# A nanobody against a DUF5640 domain-containing protein

The target is a DUF5640 domain-containing protein from Paenibacillaceae: MSKLRALFMFIGILFAISGCTQKNEDLIIGNWVGDQASQKFGVIEELSQYNYLEITNTEVIIKNFVYLMQDNKMVMEFSDGEKQMKYELINKNHITINNKRYTIDLKKNEMTIKNENVELHYKKEGK

The starting binder is a 113-residue nanobody: DVQLQASGGGSVQAGGSLRLSCVASQNIESLAMMGWYRQVPGSQRERVALIFNLFAESAGSVEGRFTISRDNAKNSIYLQMNNLKPEDSAVYYCRAVKLDEYWGQGTQVTVSS

This is the structural model for those sequences.
Amino acid sequence: MSKLRALFMFIGILFAISGCTQKNEDLIIGNWVGDQASQKFGVIEELSQYNYLEITNTEVIIKNFVYLMQDNKMVMEFSDGEKQMKYELINKNHITINNKRYTIDLKKNEMTIKNENVELHYKKEGK
Amino acid sequence: DVQLQASGGGSVQAGGSLRLSCVASQNIESLAMMGWYRQVPGSQRERVALIFNLFAESAGSVEGRFTISRDNAKNSIYLQMNNLKPEDSAVYYCRAVKLDEYWGQGTQVTVSS
Repeated sequence: MSKLRALFMFIGILFAISGCTQKNEDLIIGNWVGDQASQKFGVIEELSQYNYLEITNTEVIIKNFVYLMQDNKMVMEFSDGEKQMKYELINKNHITINNKRYTIDLKKNEMTIKNENVELHYKKEGK
Repeated sequence: DVQLQASGGGSVQAGGSLRLSCVASQNIESLAMMGWYRQVPGSQRERVALIFNLFAESAGSVEGRFTISRDNAKNSIYLQMNNLKPEDSAVYYCRAVKLDEYWGQGTQVTVSS
């Protein structure tokens, strides 16, 4: 009896904790199209080398694409290479990606990720 | 329009090296992407390597053996091909994308066993 009630309470707590972060997880999850990455001489940030993010519950897949005109339609052509990175939303304004800390401004359809070296702007694809 | 001239092909024995060059008719810093592709008769073109600004990648089939590089001052990209194998024999084409795609005329690479 008591152990079974504690198990339900533990499951409920996990669900509530997930619910508390669910709003941010809902906002960040999806495909994000960035500006062309800007590079500064002598400053290299791995994240800025990619212009497309696929974000799931636990990971970011970073990709590159170019716009290509095919048959009078603009399409995305992706490179073969992709890289998988772990991320963690620390709080509303901070995220780690591949163990590097960034400031994040996350909105429904727009996201800005920045540190002292870069400021990356994304728009959510399909929304 | 972007015009591309590929060169540097030739014949080499297996294990050898070649360096391909591709010269663009305009400033390559204005291009979204450049790359190298190869084709054997009867097959589709295969992507070999790409370069996006400072990011570069090579296809898994040539990983560790082929390296793409860029020289903005010469409006050129290069493909350094090391440890060549007979299956690398193909016509190699360079490609550029600035919304439209542009292709060089190709350069033949022949690797004998």

The site centres on the target's strand from Phe65 to Met69, together with Tyr50, Asn64 and an acidic stretch from Glu77 to Gly81. The binder's CDR2 meets the Asn64 end of the strand, its CDR3 meets the Met69 end, and its framework Arg47 forms salt bridges with target Glu77 and Asp80.

All structures here are predicted, and the binding outcomes are computed from their interfaces rather than measured. Numbering is sequential along each chain, not by an antibody scheme. Every replacement is in the binder and is made on the current lead, initially the starting design.

## CDR3 and the acidic stretch

Leu54Trp/Arg95Trp changes a CDR2 leucine with no lasting contact and a CDR3 arginine that forms a salt bridge with target Glu77. Under this pair, predicted affinity drops sharply. The variant cannot be placed reliably on the target, and the lost charge pair is a plausible cause.

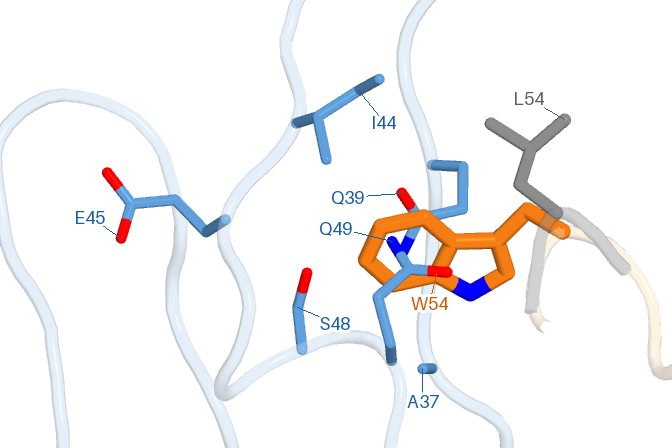
Leu54Trp is overlaid on the earlier pose near target Gln39 and Gln49, with the old side chain gray, the new one orange and target residues blue. These views use one predicted model apiece and draw its polar contacts as dashes; the description keeps to bonds found in a majority of the models.

Arg95Thr/Leu99Asn replaces that arginine and a leucine that rests against target Tyr67, Met69 and Met74. Compared with the current lead, the variant is predicted to bind far more weakly. No convincing complex emerges, and the loss of either charge or hydrophobic surface could contribute.

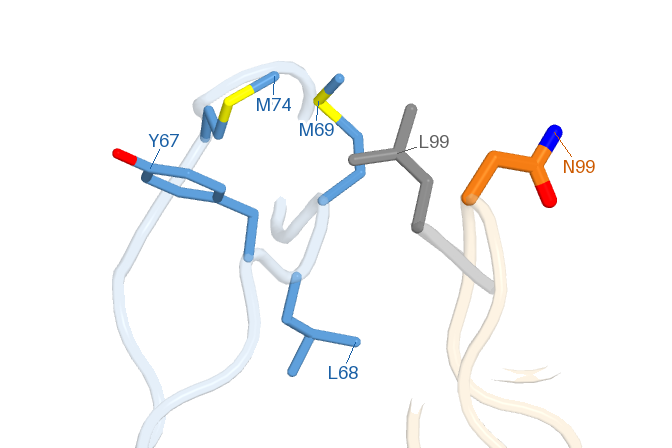
Leu99Asn is overlaid on the earlier pose near target Tyr67, Met69 and Met74.

Arg95Asn/Asp100Gly changes the partner of target Glu77 and an aspartate that only grazes target Leu68 and Met69. This is expected to leave the binder much less able to bind. Its position is uncertain, but asparagine cannot form the salt bridge, and glycine may loosen CDR3.

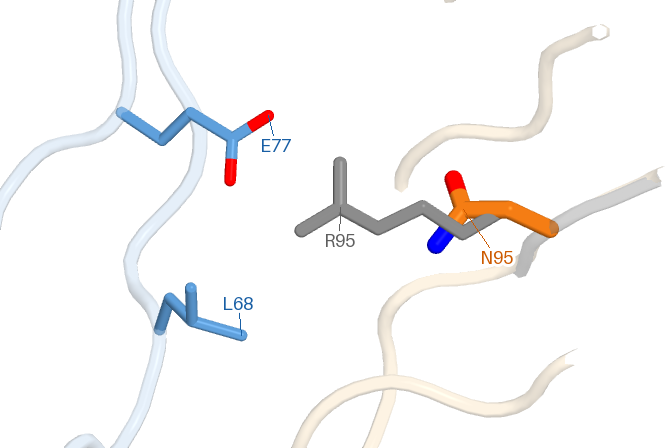
Arg95Asn is overlaid on the earlier pose near target Leu68 and Glu77.

## CDR2 and the flank of CDR3

Leu54Tyr/Glu101Met alters the unengaged CDR2 leucine and a glutamate lying against target Leu68. This binder should, by prediction, bind far less avidly than the current lead. Without a dependable pose, the contacts offer no explanation.

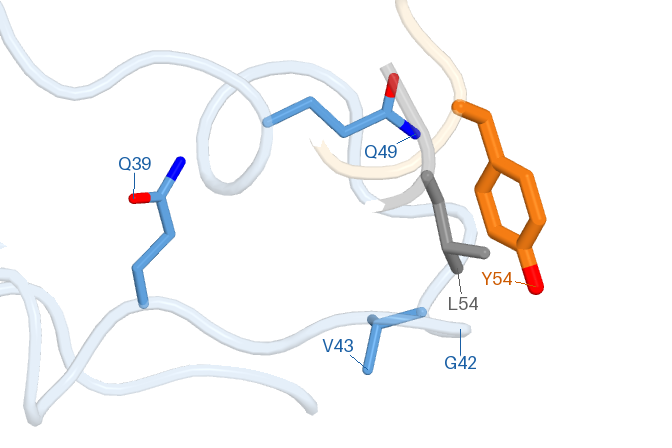
Leu54Tyr is shown with target Gln39, Val43 and Gln49.

Phe52Ala/Asn53Gly replaces a ring that contacts target Asn64, Val66 and Ser79, and an asparagine that brushes target Gln39. Under these replacements, computed affinity falls steeply. The binding mode is unresolved; such small residues may leave a gap over the strand and make CDR2 more flexible.

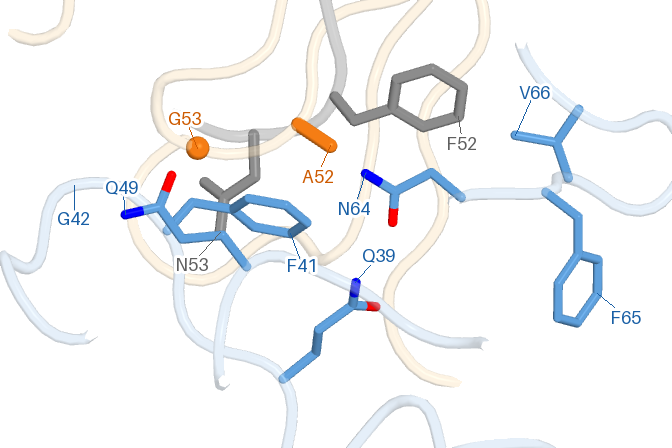
Phe52Ala/Asn53Gly is shown with target Gln39, Asn64 and Val66.

Leu54Glu/Glu101Phe puts a charge at the free CDR2 position and a ring in place of the glutamate touching target Leu68. Against the current lead, modelled binding is much weaker. The pose is again unreliable, so neither replacement can be singled out.

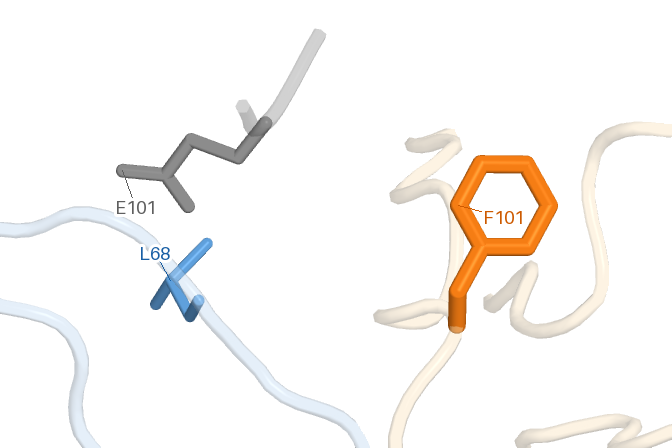
Glu101Phe is overlaid on the earlier pose beside target Leu68.

Phe52Leu/Glu57Asn changes the ring over target Val66 and a glutamate that hydrogen-bonds to the backbone of target Asp80 and Gly81, close to Asp80's like charge. The pair is predicted to leave the binder far less able to bind. No clear pose results, and any relief of repulsion may be outweighed by disturbed hydrogen bonds or packing.

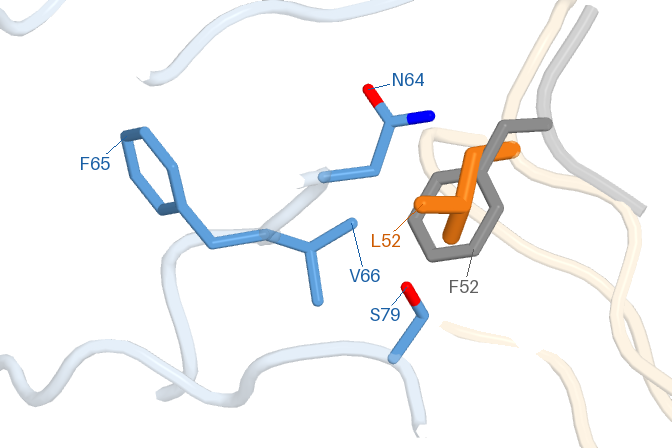
Phe52Leu is overlaid on the earlier pose near target Asn64, Val66 and Ser79.

Leu50Gly/Phe55Leu replaces side chains that meet target Ser79 and Tyr50, respectively. This binder is expected to bind less avidly than the current lead. Its placement is doubtful, though reduced packing against the target's loops is a reasonable guess at the cause.

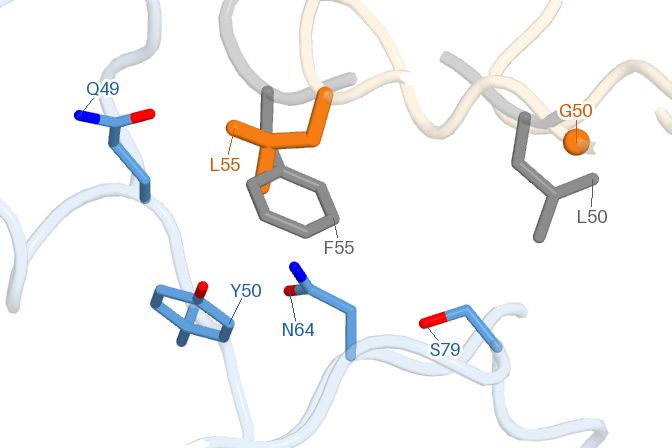
Leu50Gly/Phe55Leu is shown with target Gln49, Tyr50 and Ser79.

## Around target Met69 and Glu77

Arg95His/Leu99Val changes the salt-bridge partner of target Glu77 and the leucine beside target Tyr67, Met69 and Met74. Under this combination, predicted affinity goes down a long way. The complex is poorly defined, and histidine, shorter and mostly neutral, is probably no substitute for arginine.

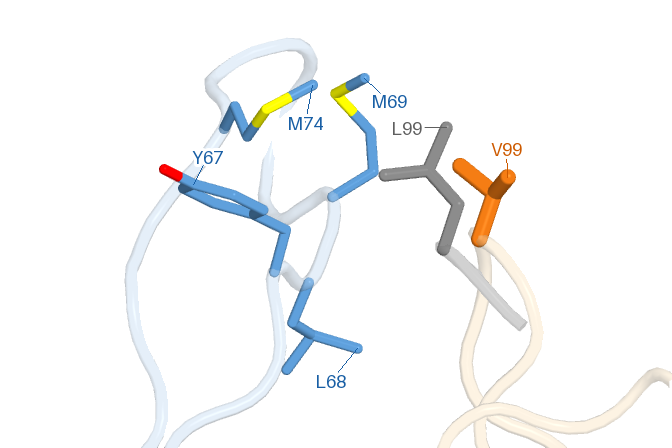
Leu99Val is overlaid on the earlier pose near target Tyr67, Met69 and Met74.

Leu54Val/Leu99Trp shortens the free CDR2 leucine and enlarges the one beside target Met69. Relative to the current lead, the variant is computed to bind more weakly. Val54 reaches target Gln49, while Trp99 keeps target Tyr67, Met74 and a backbone hydrogen bond to Met69. Packing against Met69 is lost, as is binder Phe52's contact with target Ser79, which may outweigh the gains.

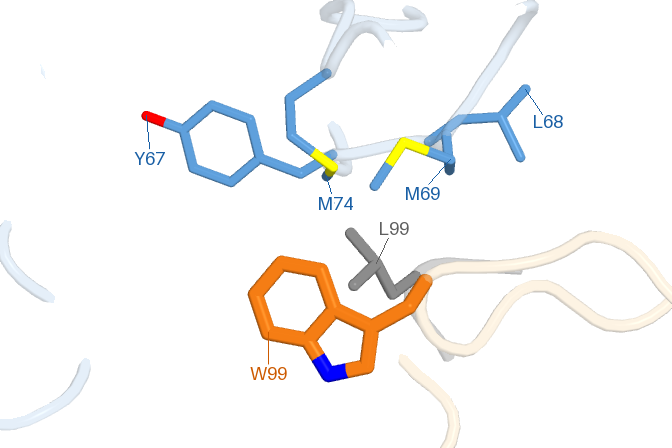
Leu99Trp is shown with target Tyr67, Met69 and Met74.

Phe55Tyr/Arg95Ala adds a hydroxyl to the ring on target Tyr50 and replaces the arginine paired with target Glu77. In the prediction, this leaves the binder much less able to bind, with no settled pose. Every design lacking Arg95 fares similarly, which implicates its salt bridge, although each carries a second replacement.

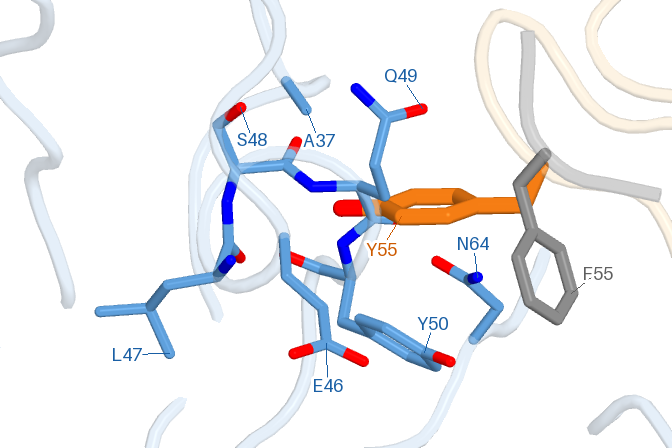
Phe55Tyr is overlaid on the earlier pose near target Gln49 and Tyr50.

## CDR1 and CDR2 around target Val66

Ala32Pro/Phe55Val changes a CDR1 alanine touching target Val66 and the ring on target Tyr50. This binder is predicted to bind more avidly than the current lead, and takes its place. Pro32 stays on target Val66, joined by binder Met33, and Val55 meets both target Gln49 and Tyr50. Binder Leu99 gains a backbone hydrogen bond to target Tyr67 but stops packing against Met69. Proline may steady CDR1, or valine may fit more neatly.

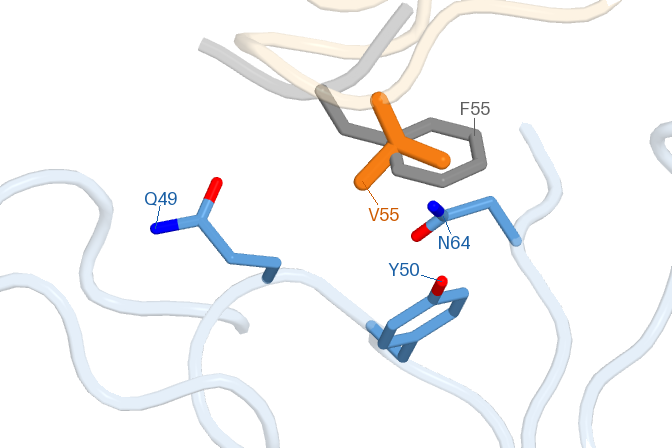
Phe55Val is shown with target Gln49, Tyr50 and Asn64.

Phe52Ile/Lys98Asn replaces the ring now contacting target Asn64, Phe65, Val66 and Ser79, and a lysine with no persistent partner. Under this pair, predicted affinity rises greatly, and the design becomes the current lead, retaining Ala32Pro/Phe55Val. Ile52 keeps all those contacts except Ser79, binder Asn53 gains a hydrogen bond to target Asn64, and the backbone bond to target Tyr67 disappears. The compact, branched isoleucine may let CDR2 settle better, though Asn98 could contribute indirectly.

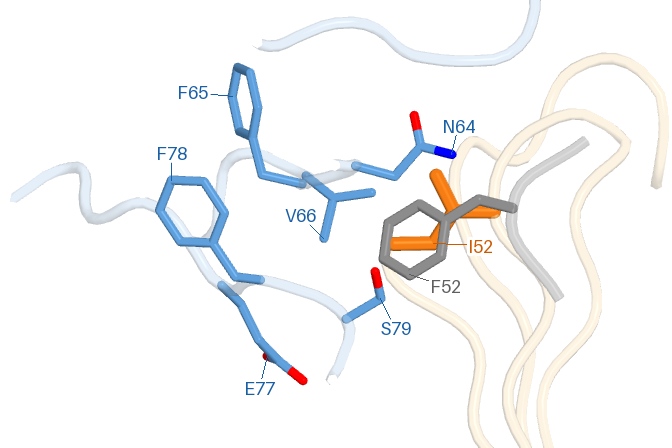
Phe52Ile is shown with target Asn64, Phe65, Val66 and Ser79.

## Along the strand and the Asp80 loop

Met33Leu/Leu99Met exchanges hydrophobic residues lying against target Val66 and Tyr67, respectively. The variant and the current lead are predicted to bind about equally, so the lead stays. Leu33 still meets target Val66, and Met99 trades target Tyr67 for Met74 while keeping the backbone bond to Met69. Both positions seem to accept a conservative swap.

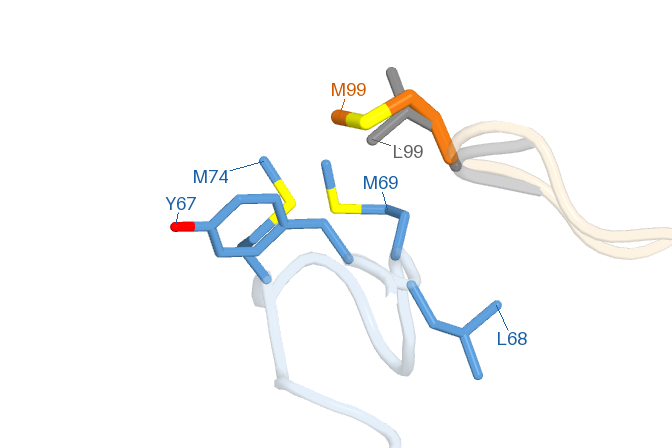
Leu99Met is shown with target Tyr67, Met69 and Met74.

Glu57Leu/Asp100Trp replaces the glutamate bonded to the backbone of target Asp80 and Gly81, and the aspartate skimming target Leu68 and Met69. This is expected to leave the binder far less able to bind. Trp100 rests on target Met69, but Leu57 merely touches Gly81. Binder Arg47 also loses its hydrogen bond to the backbone of target Phe78, and binder Val97 leaves target Leu68. The added packing apparently cannot repay these losses.

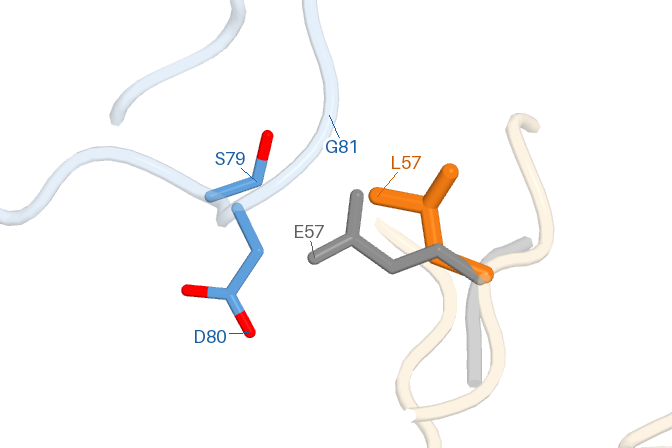
Glu57Leu is shown with target Ser79, Asp80 and Gly81.

Ile52Thr/Asp100Trp pairs the same tryptophan with a change to the isoleucine covering target Asn64 to Val66. The model has this binder binding much less avidly than the current lead. Trp100 again meets target Met69, but Thr52 holds no stable contact, the Asn53 bond to target Asn64 goes, and Val55 leaves target Gln49 and Tyr50. A small polar residue probably cannot anchor CDR2, though Trp100 may share the blame in both designs.

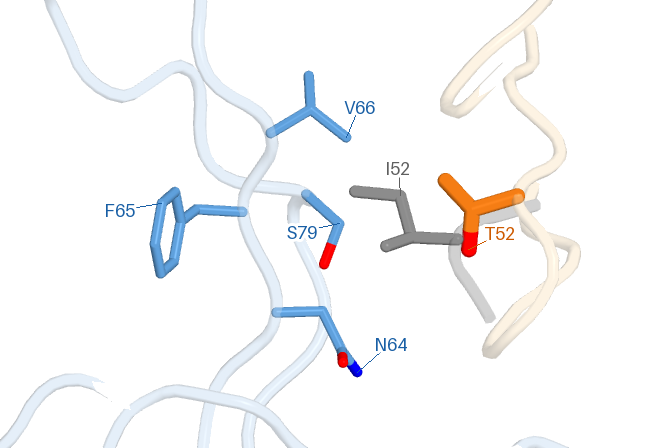
Ile52Thr is shown with target Asn64, Phe65 and Val66.

Ser30Ala/Leu99Gly changes a CDR1 serine with no regular contact and the leucine against target Tyr67. Under these replacements, computed affinity holds roughly steady, and the lead is unchanged. Gly99 keeps the backbone bond to target Met69 without touching Tyr67, and binder Pro32 slips off target Val66. In this background, position 99 seems to contribute mainly through its backbone.

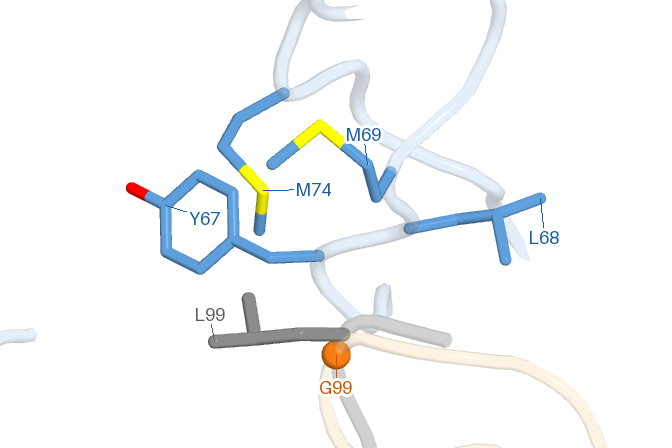
Leu99Gly is shown with target Tyr67, Leu68 and Met69.

Pro32Tyr/Ile52Tyr puts rings at two positions that both contact target Val66. Compared with the current lead, the variant is predicted to bind far more weakly. No trustworthy pose is found, perhaps because the tyrosines together crowd the strand.

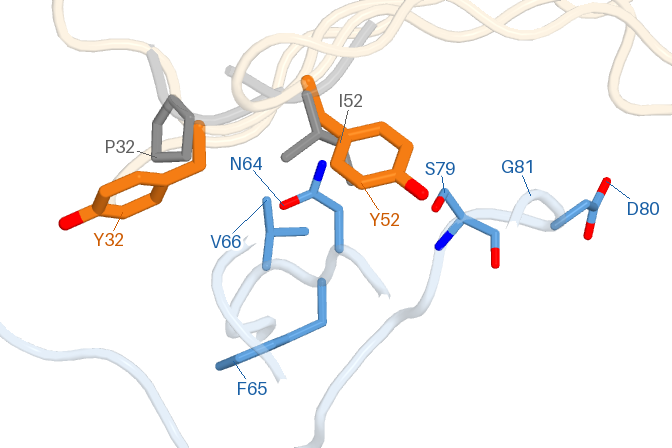
Pro32Tyr/Ile52Tyr is overlaid on the earlier pose near target Asn64, Val66 and Ser79.

## What the target wants from a binder

The best design carries Ala32Pro/Phe52Ile/Phe55Val/Lys98Asn, has a confidently modelled interface and is predicted to bind far better than the start: DVQLQASGGGSVQAGGSLRLSCVASQNIESLPMMGWYRQVPGSQRERVALIINLVAESAGSVEGRFTISRDNAKNSIYLQMNNLKPEDSAVYYCRAVNLDEYWGQGTQVTVSS

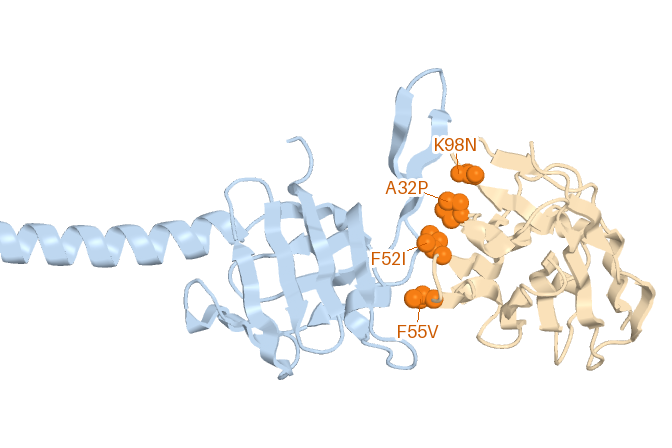
The final complex shows the target in pale blue and the binder in pale orange, with side chains that differ from the start as orange spheres.

The predictions favor compact hydrophobic side chains in CDR1 and CDR2: Pro32, Met33 and Ile52 around target Val66, and Val55 against target Gln49 and Tyr50, with binder Asn53 hydrogen-bonding to target Asn64. At the acidic stretch they favor charged binder residues: Arg95 for target Glu77, Arg47 (never varied) for Glu77 and Asp80, and Glu57 for the loop backbone, despite the nearby like charge. Binder Val97 and Glu101 cover target Leu68, while position 99 pairs its backbone with target Met69 and, in the best design's background, tolerates methionine or glycine.

They disfavor designs that remove Arg95 or Glu57, put alanine or threonine at 52, place tyrosines at both 32 and 52, or add tryptophan at 99 or 100. Because replacements always come in pairs, each preference at a single position remains an inference.